Reshaping a nanobody against 4a-hydroxytetrahydrobiopterin dehydratase

The nanobody covers two helices and the C-terminal tail of its target, a 4a-hydroxytetrahydrobiopterin dehydratase from the Terrabacteria group. Small, nonpolar side chains make up much of this surface, with charged ones scattered among them. All structures and binding effects described here are computed, not measured.

Target sequence: MPAPENETRLDEAALASLLSSGGGWTRIGDSLTKTYTFKGFKGAVAFVNRVADAASAANHHPDIHLEAYKTVRIVLTTHIAHGLTDADVELAGTLDAVERPTGA

Starting nanobody: QVQLVESGGGSVQAGGSLRLSCAASGTISSFRTMGWFRQAPGKEREGVAALFVRVGYAYYADSVKGRFTVSLDNAKNTVYLQMNSLKPEDTALYYCAAVSTFPGKLLSPSDYAYWGQGTQVTVSA

Numbering runs sequentially along each chain, without an antibody scheme. At the start, binder R32 in CDR1 and R54 in CDR2 form salt bridges with target E90. Binder F52, Y57 and F102 rest on the helices, while L106 and L107 in CDR3 make backbone hydrogen bonds with target P101 in the tail. Each variant is built from, and compared with, the best design so far: the incumbent.

1. Problem: What does G56Y+K105Q+L106W do across CDR2 and CDR3? Solution: It is predicted to impair binding severely. In the incumbent, G56 grazes target A57, K105 lies against target G103, and L106 contacts target A97 and P101. The variant cannot be placed reliably, so its contacts are unknown. Tryptophan may be too bulky, but no single replacement can be blamed.

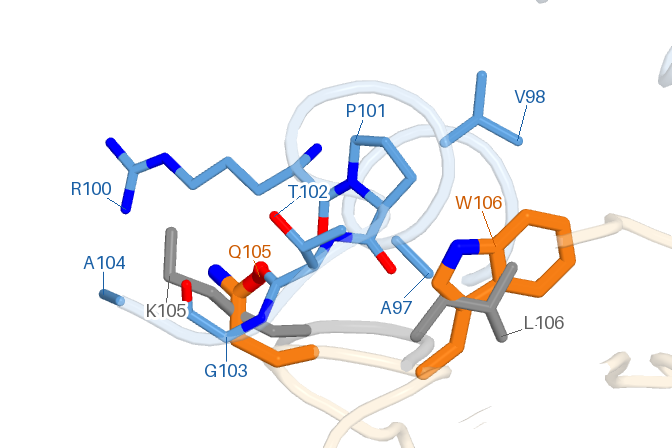
L106W and K105Q, with old side chains in gray, new ones in orange, and target residues including A97, P101 and G103 in blue. Dashes in these pictures mark polar contacts in a single prediction; the discussion ignores those that don't recur across predictions.

2. Problem: How does G56R in CDR2 fare? Solution: It is predicted to be neutral, and the incumbent stays. Like glycine, arginine only brushes target A57, suggesting that its side chain adds little. Binder V55 gains a backbone hydrogen bond with target A58, while binder L106 loses its bond with target P101.

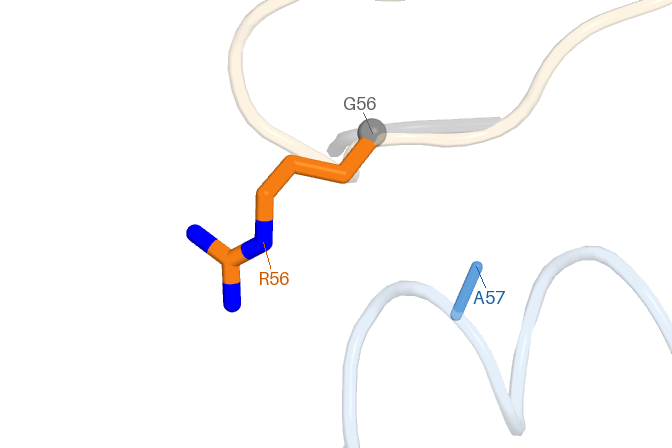
G56R beside target A57.

3. Problem: What happens with Y57I in CDR2? Solution: This replacement is predicted to be very harmful. Tyrosine spans target D53, A54, A57 and V98, whereas isoleucine leaves the nanobody without a dependable binding position. A broad ring probably covers this alanine-rich surface in a way that a short, branched chain cannot.

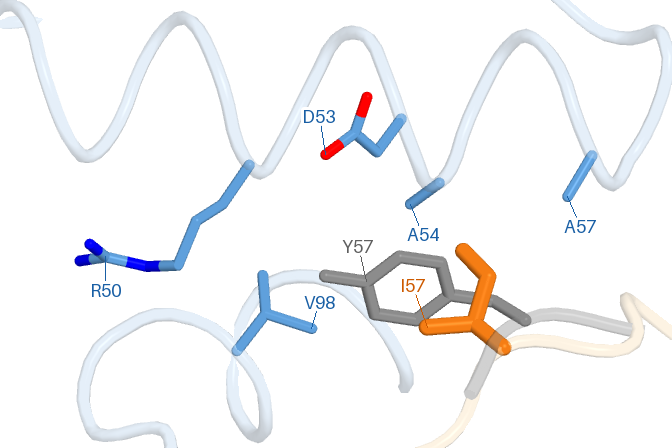
Y57I with target R50, D53, A54, A57 and V98.

4. Problem: What is the effect of V55I in CDR2? Solution: It is predicted to improve binding and becomes the incumbent. Valine contacts target A58, and isoleucine keeps that contact while also reaching target T94. The extra carbon seems to bridge the two helices, outweighing the contact lost between binder Y57 and target V98.

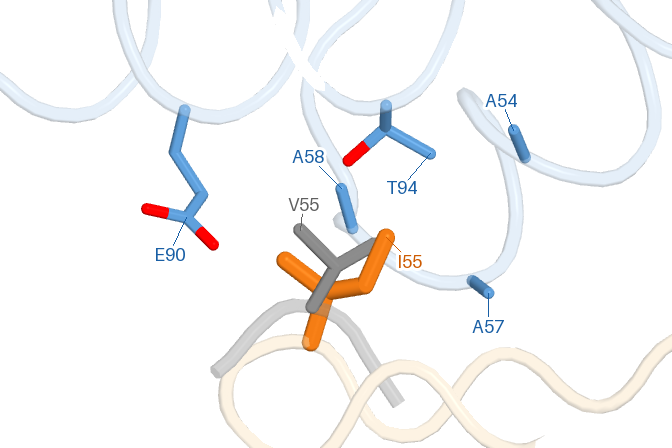
V55I among target A54, A57, A58, E90 and T94.

5. Problem: How does F102S in CDR3 compare? Solution: It is predicted to be deleterious. Phenylalanine lies across target E90, G93 and T94, but serine only skims the last two. Glycine leaves a helix's backbone exposed, which likely makes target G93 a good seat for a flat ring. Gains elsewhere, including a hydrogen bond from binder R32 to the backbone of target E90, do not compensate.

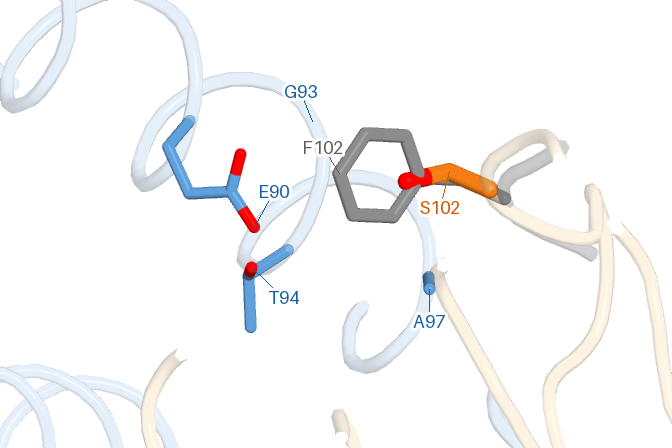
F102S facing target E90, G93, T94 and A97.

6. Problem: What comes of L106V in CDR3? Solution: It is predicted to be strongly beneficial and is carried forward. Both residues make backbone hydrogen bonds with target A97 and P101. The incumbent's leucine packs against target P101 alone, while valine nestles against target A97, V98 and P101. Binder Y57 also picks up target T94. The shorter side chain may fit more snugly where the helix gives way to the tail.

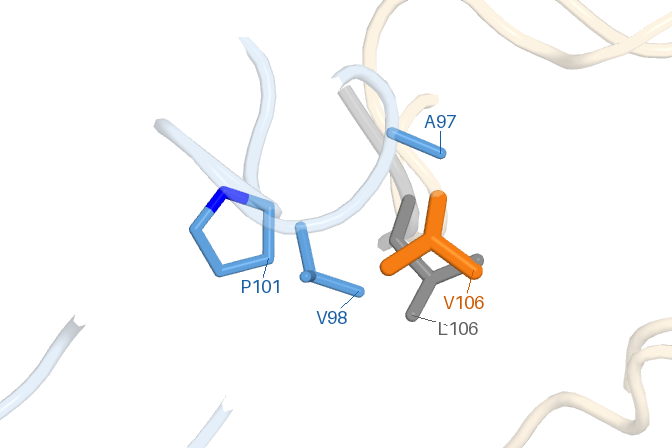
L106V with target A97, V98 and P101.

7. Problem: How does the interface respond to Y59A in CDR2? Solution: The change is predicted to impair binding greatly. Tyrosine touches target R50 and P101, linking helix and tail, whereas alanine holds no lasting contact. Binder Y57 also loses target A57 and T94, and binder P103 loses target A97, so the ring may brace the wider interface.

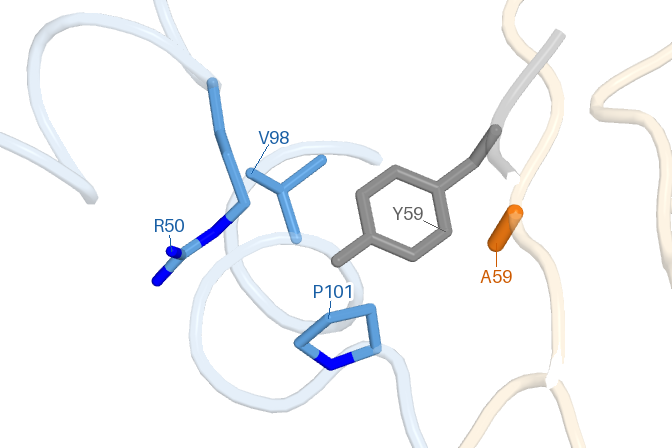
Y59A near target R50, V98 and P101.

8. Problem: What about G56W+Y59Q+G104L, in CDR2 and CDR3? Solution: The combination is predicted to be highly deleterious. Tryptophan and leucine lose even the glycines' faint contacts, with target A57 and with target D96 and A97 respectively. Glutamine gives up target R50 and P101 and merely grazes target T102. Binder V106 also stops packing against target A97 and V98. Losing the tyrosine is a plausible cause, given Y59A, but is not isolated here.

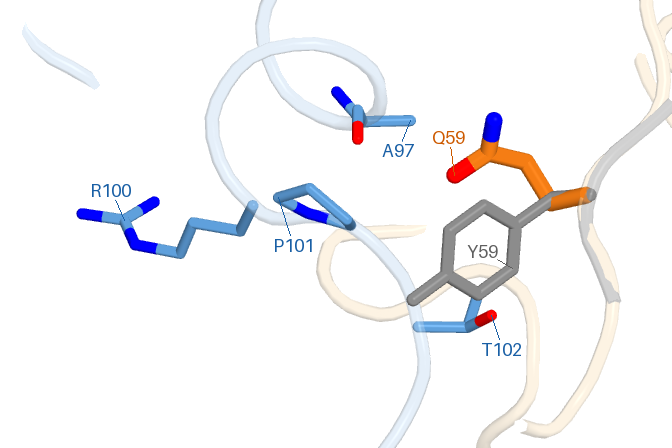
Y59Q with target A97, R100, P101 and T102, the old binder superimposed on the new pose.

9. Problem: Where does I55T+F102Y+K105Y, in the same two loops, lead? Solution: It is predicted to be very harmful, and the nanobody shifts on the target. Threonine keeps target A58 but loses target E90 and T94. Binder Y102 retains the ring contacts and adds a hydrogen bond to the backbone of target E90. Binder Y105 trades target P101 and G103 for a light touch on A97, and V106 loses its hydrogen bond with target P101. A looser hold on both helix and tail may explain the result.

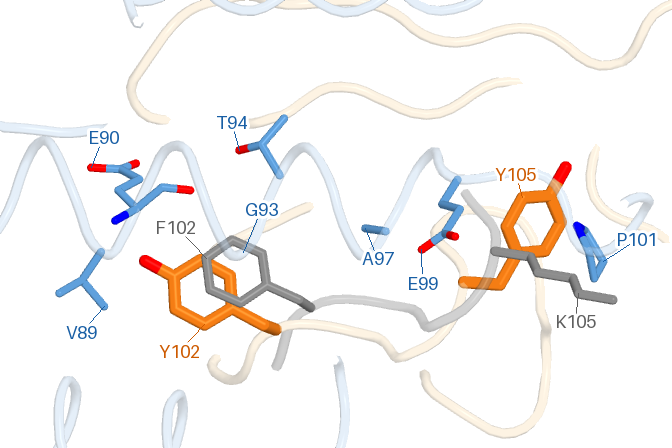
F102Y and K105Y with target residues including E90, G93, A97 and P101.

10. Problem: What does R32K+T33V+G104E do in CDR1 and CDR3? Solution: It is predicted to be helpful, and all three replacements join the incumbent. Lysine preserves the salt bridge with target E90. Binder position 33 still makes no stable contact, and position 104 still only brushes target D96 and A97. Binder K105 gains a hydrogen bond to the backbone of target G103, which may contribute, but the contacts do not reveal which replacement matters.

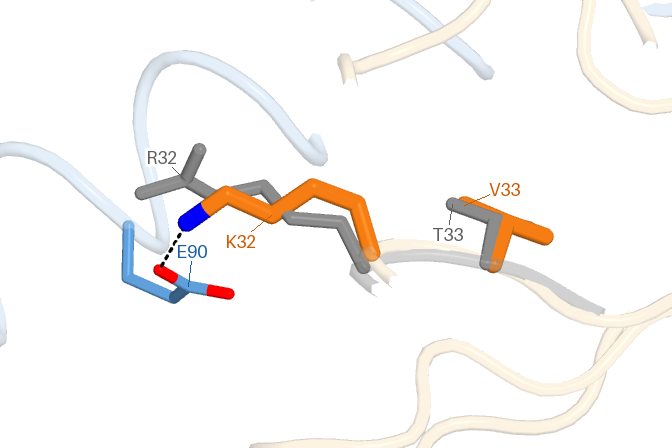
R32K and T33V with target E90.

11. Problem: How does L107K in CDR3 turn out? Solution: It is predicted to impair binding sharply. Leucine rests on target T102 and shares a backbone hydrogen bond with target P101. Lysine exchanges both for a salt bridge with target E99, while binder Y59 and K105 also lose contact with target P101. The new charge pair apparently cannot repay the disruption along the tail.

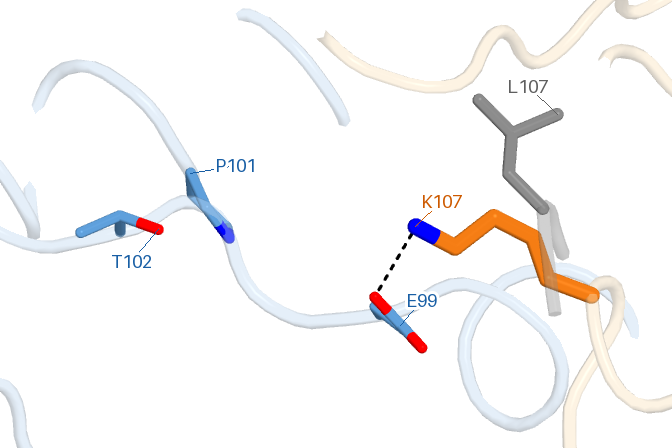
L107K beside target E99, P101 and T102.

12. Problem: What follows from Y59R+F102R+L107I, in CDR2 and CDR3? Solution: This set is predicted to be severely deleterious, and no trustworthy complex emerges. It removes the rings that cover target R50 and P101 and target E90, G93 and T94, and alters the residue lying on target T102. Flexible, charged arginines are probably poor substitutes for those rings, though the three effects cannot be separated.

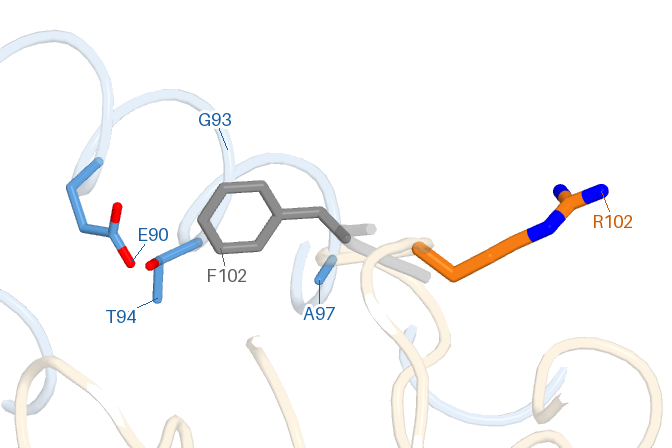
F102R with target E90, G93, T94 and A97, the variant superimposed on the earlier design's pose.

13. Problem: What is the result of P103K in CDR3? Solution: It is predicted to be very harmful. Proline sits against target A97, whereas lysine hardly meets target D96 and A97. Binder K105 also loses its packing against target P101 and its hydrogen bond to target G103. Proline's rigidity may keep the loop shaped to meet the tail.

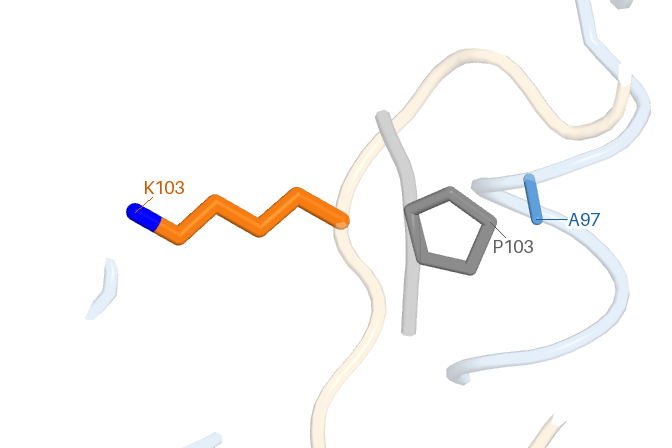
P103K next to target A97.

14. Problem: How does F102R behave by itself? Solution: It is predicted to impair binding greatly. Of phenylalanine's partners, target E90, G93 and T94, arginine keeps only G93, and it forms no salt bridge with the nearby glutamate. Binder Y59 and K105 lose target P101, and binder P103 loses target A97. As with serine, the missing ring seems to be the trouble.

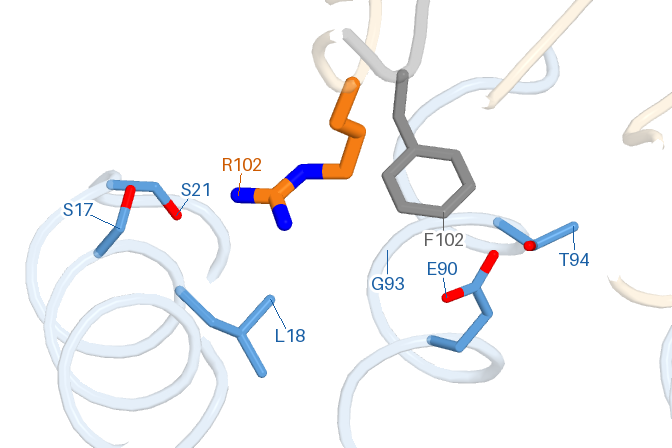
F102R with target S17, L18, S21, E90, G93 and T94.

15. Problem: What happens with F52M+R54H+L107N, in CDR2 and CDR3? Solution: The trio is predicted to be strongly deleterious. In the incumbent, F52 covers target T94, A97 and V98, R54 pairs with target E90, and L107 holds target P101 and T102. The variant finds no convincing placement. Losing a ring, a positive charge or a nonpolar tail contact could each contribute.

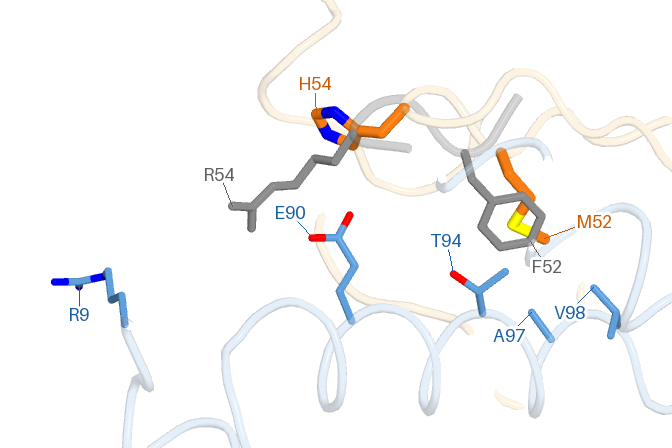
F52M and R54H with target R9, E90, T94, A97 and V98.

16. Problem: What does the charge reversal E104K in CDR3 do? Solution: It is predicted to be harmless but brings no clear gain, so glutamate stays. Either residue only grazes target D96 and A97, suggesting that charge matters little here.

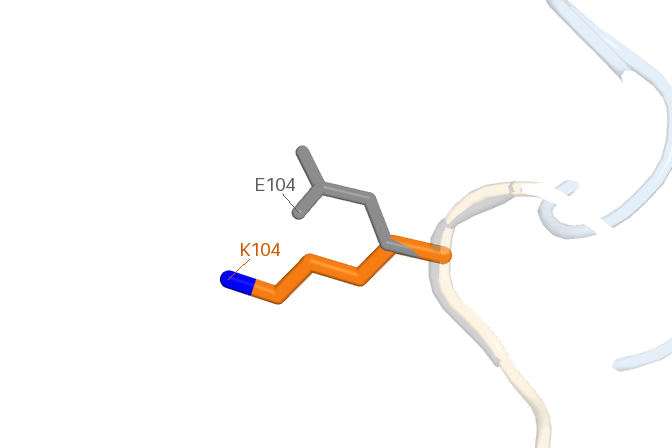
E104K, with no target residue close enough to be drawn.

The best design overall is variant 10, which carries R32K+T33V+V55I+G104E+L106V. Together these are predicted to improve binding greatly over the start, and the interface is modelled with confidence.

Final nanobody: QVQLVESGGGSVQAGGSLRLSCAASGTISSFKVMGWFRQAPGKEREGVAALFVRIGYAYYADSVKGRFTVSLDNAKNTVYLQMNSLKPEDTALYYCAAVSTFPEKVLSPSDYAYWGQGTQVTVSA

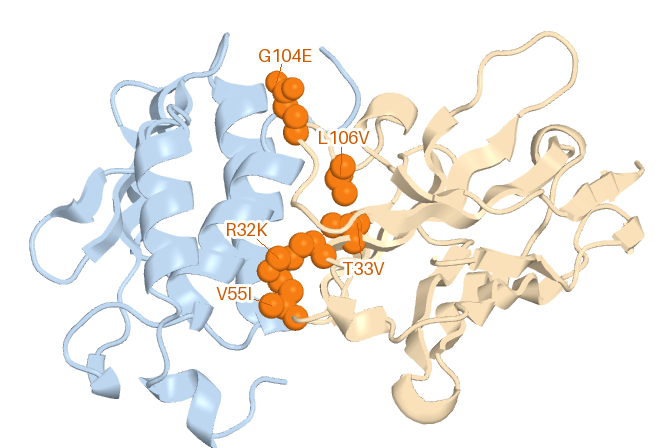
The final complex, with the target in pale blue, the binder in pale orange, and side chains that differ from the start as orange spheres.

On this target, the predictions favor aromatic rings over the small side chains of the helices: binder Y57 across target A54 and A57, and binder F102 over target G93. Binder Y59 links helix to tail. Binder F52 and the positive charges at 32 and 54, which pair with target E90, also carry the modelled interface, although none is tested alone.

Nonpolar size matters too, with isoleucine preferred to valine at binder position 55, and valine to leucine at 106. In CDR3, the predictions favor keeping P103, the tail contacts of K105, and the backbone hydrogen bonds from V106 and L107 to target P101. Binder positions 56 and 104 each tolerate a positive charge. What the predictions disfavor is trading the rings for small or charged side chains, or loosening the hold on the target's tail, even in return for a salt bridge.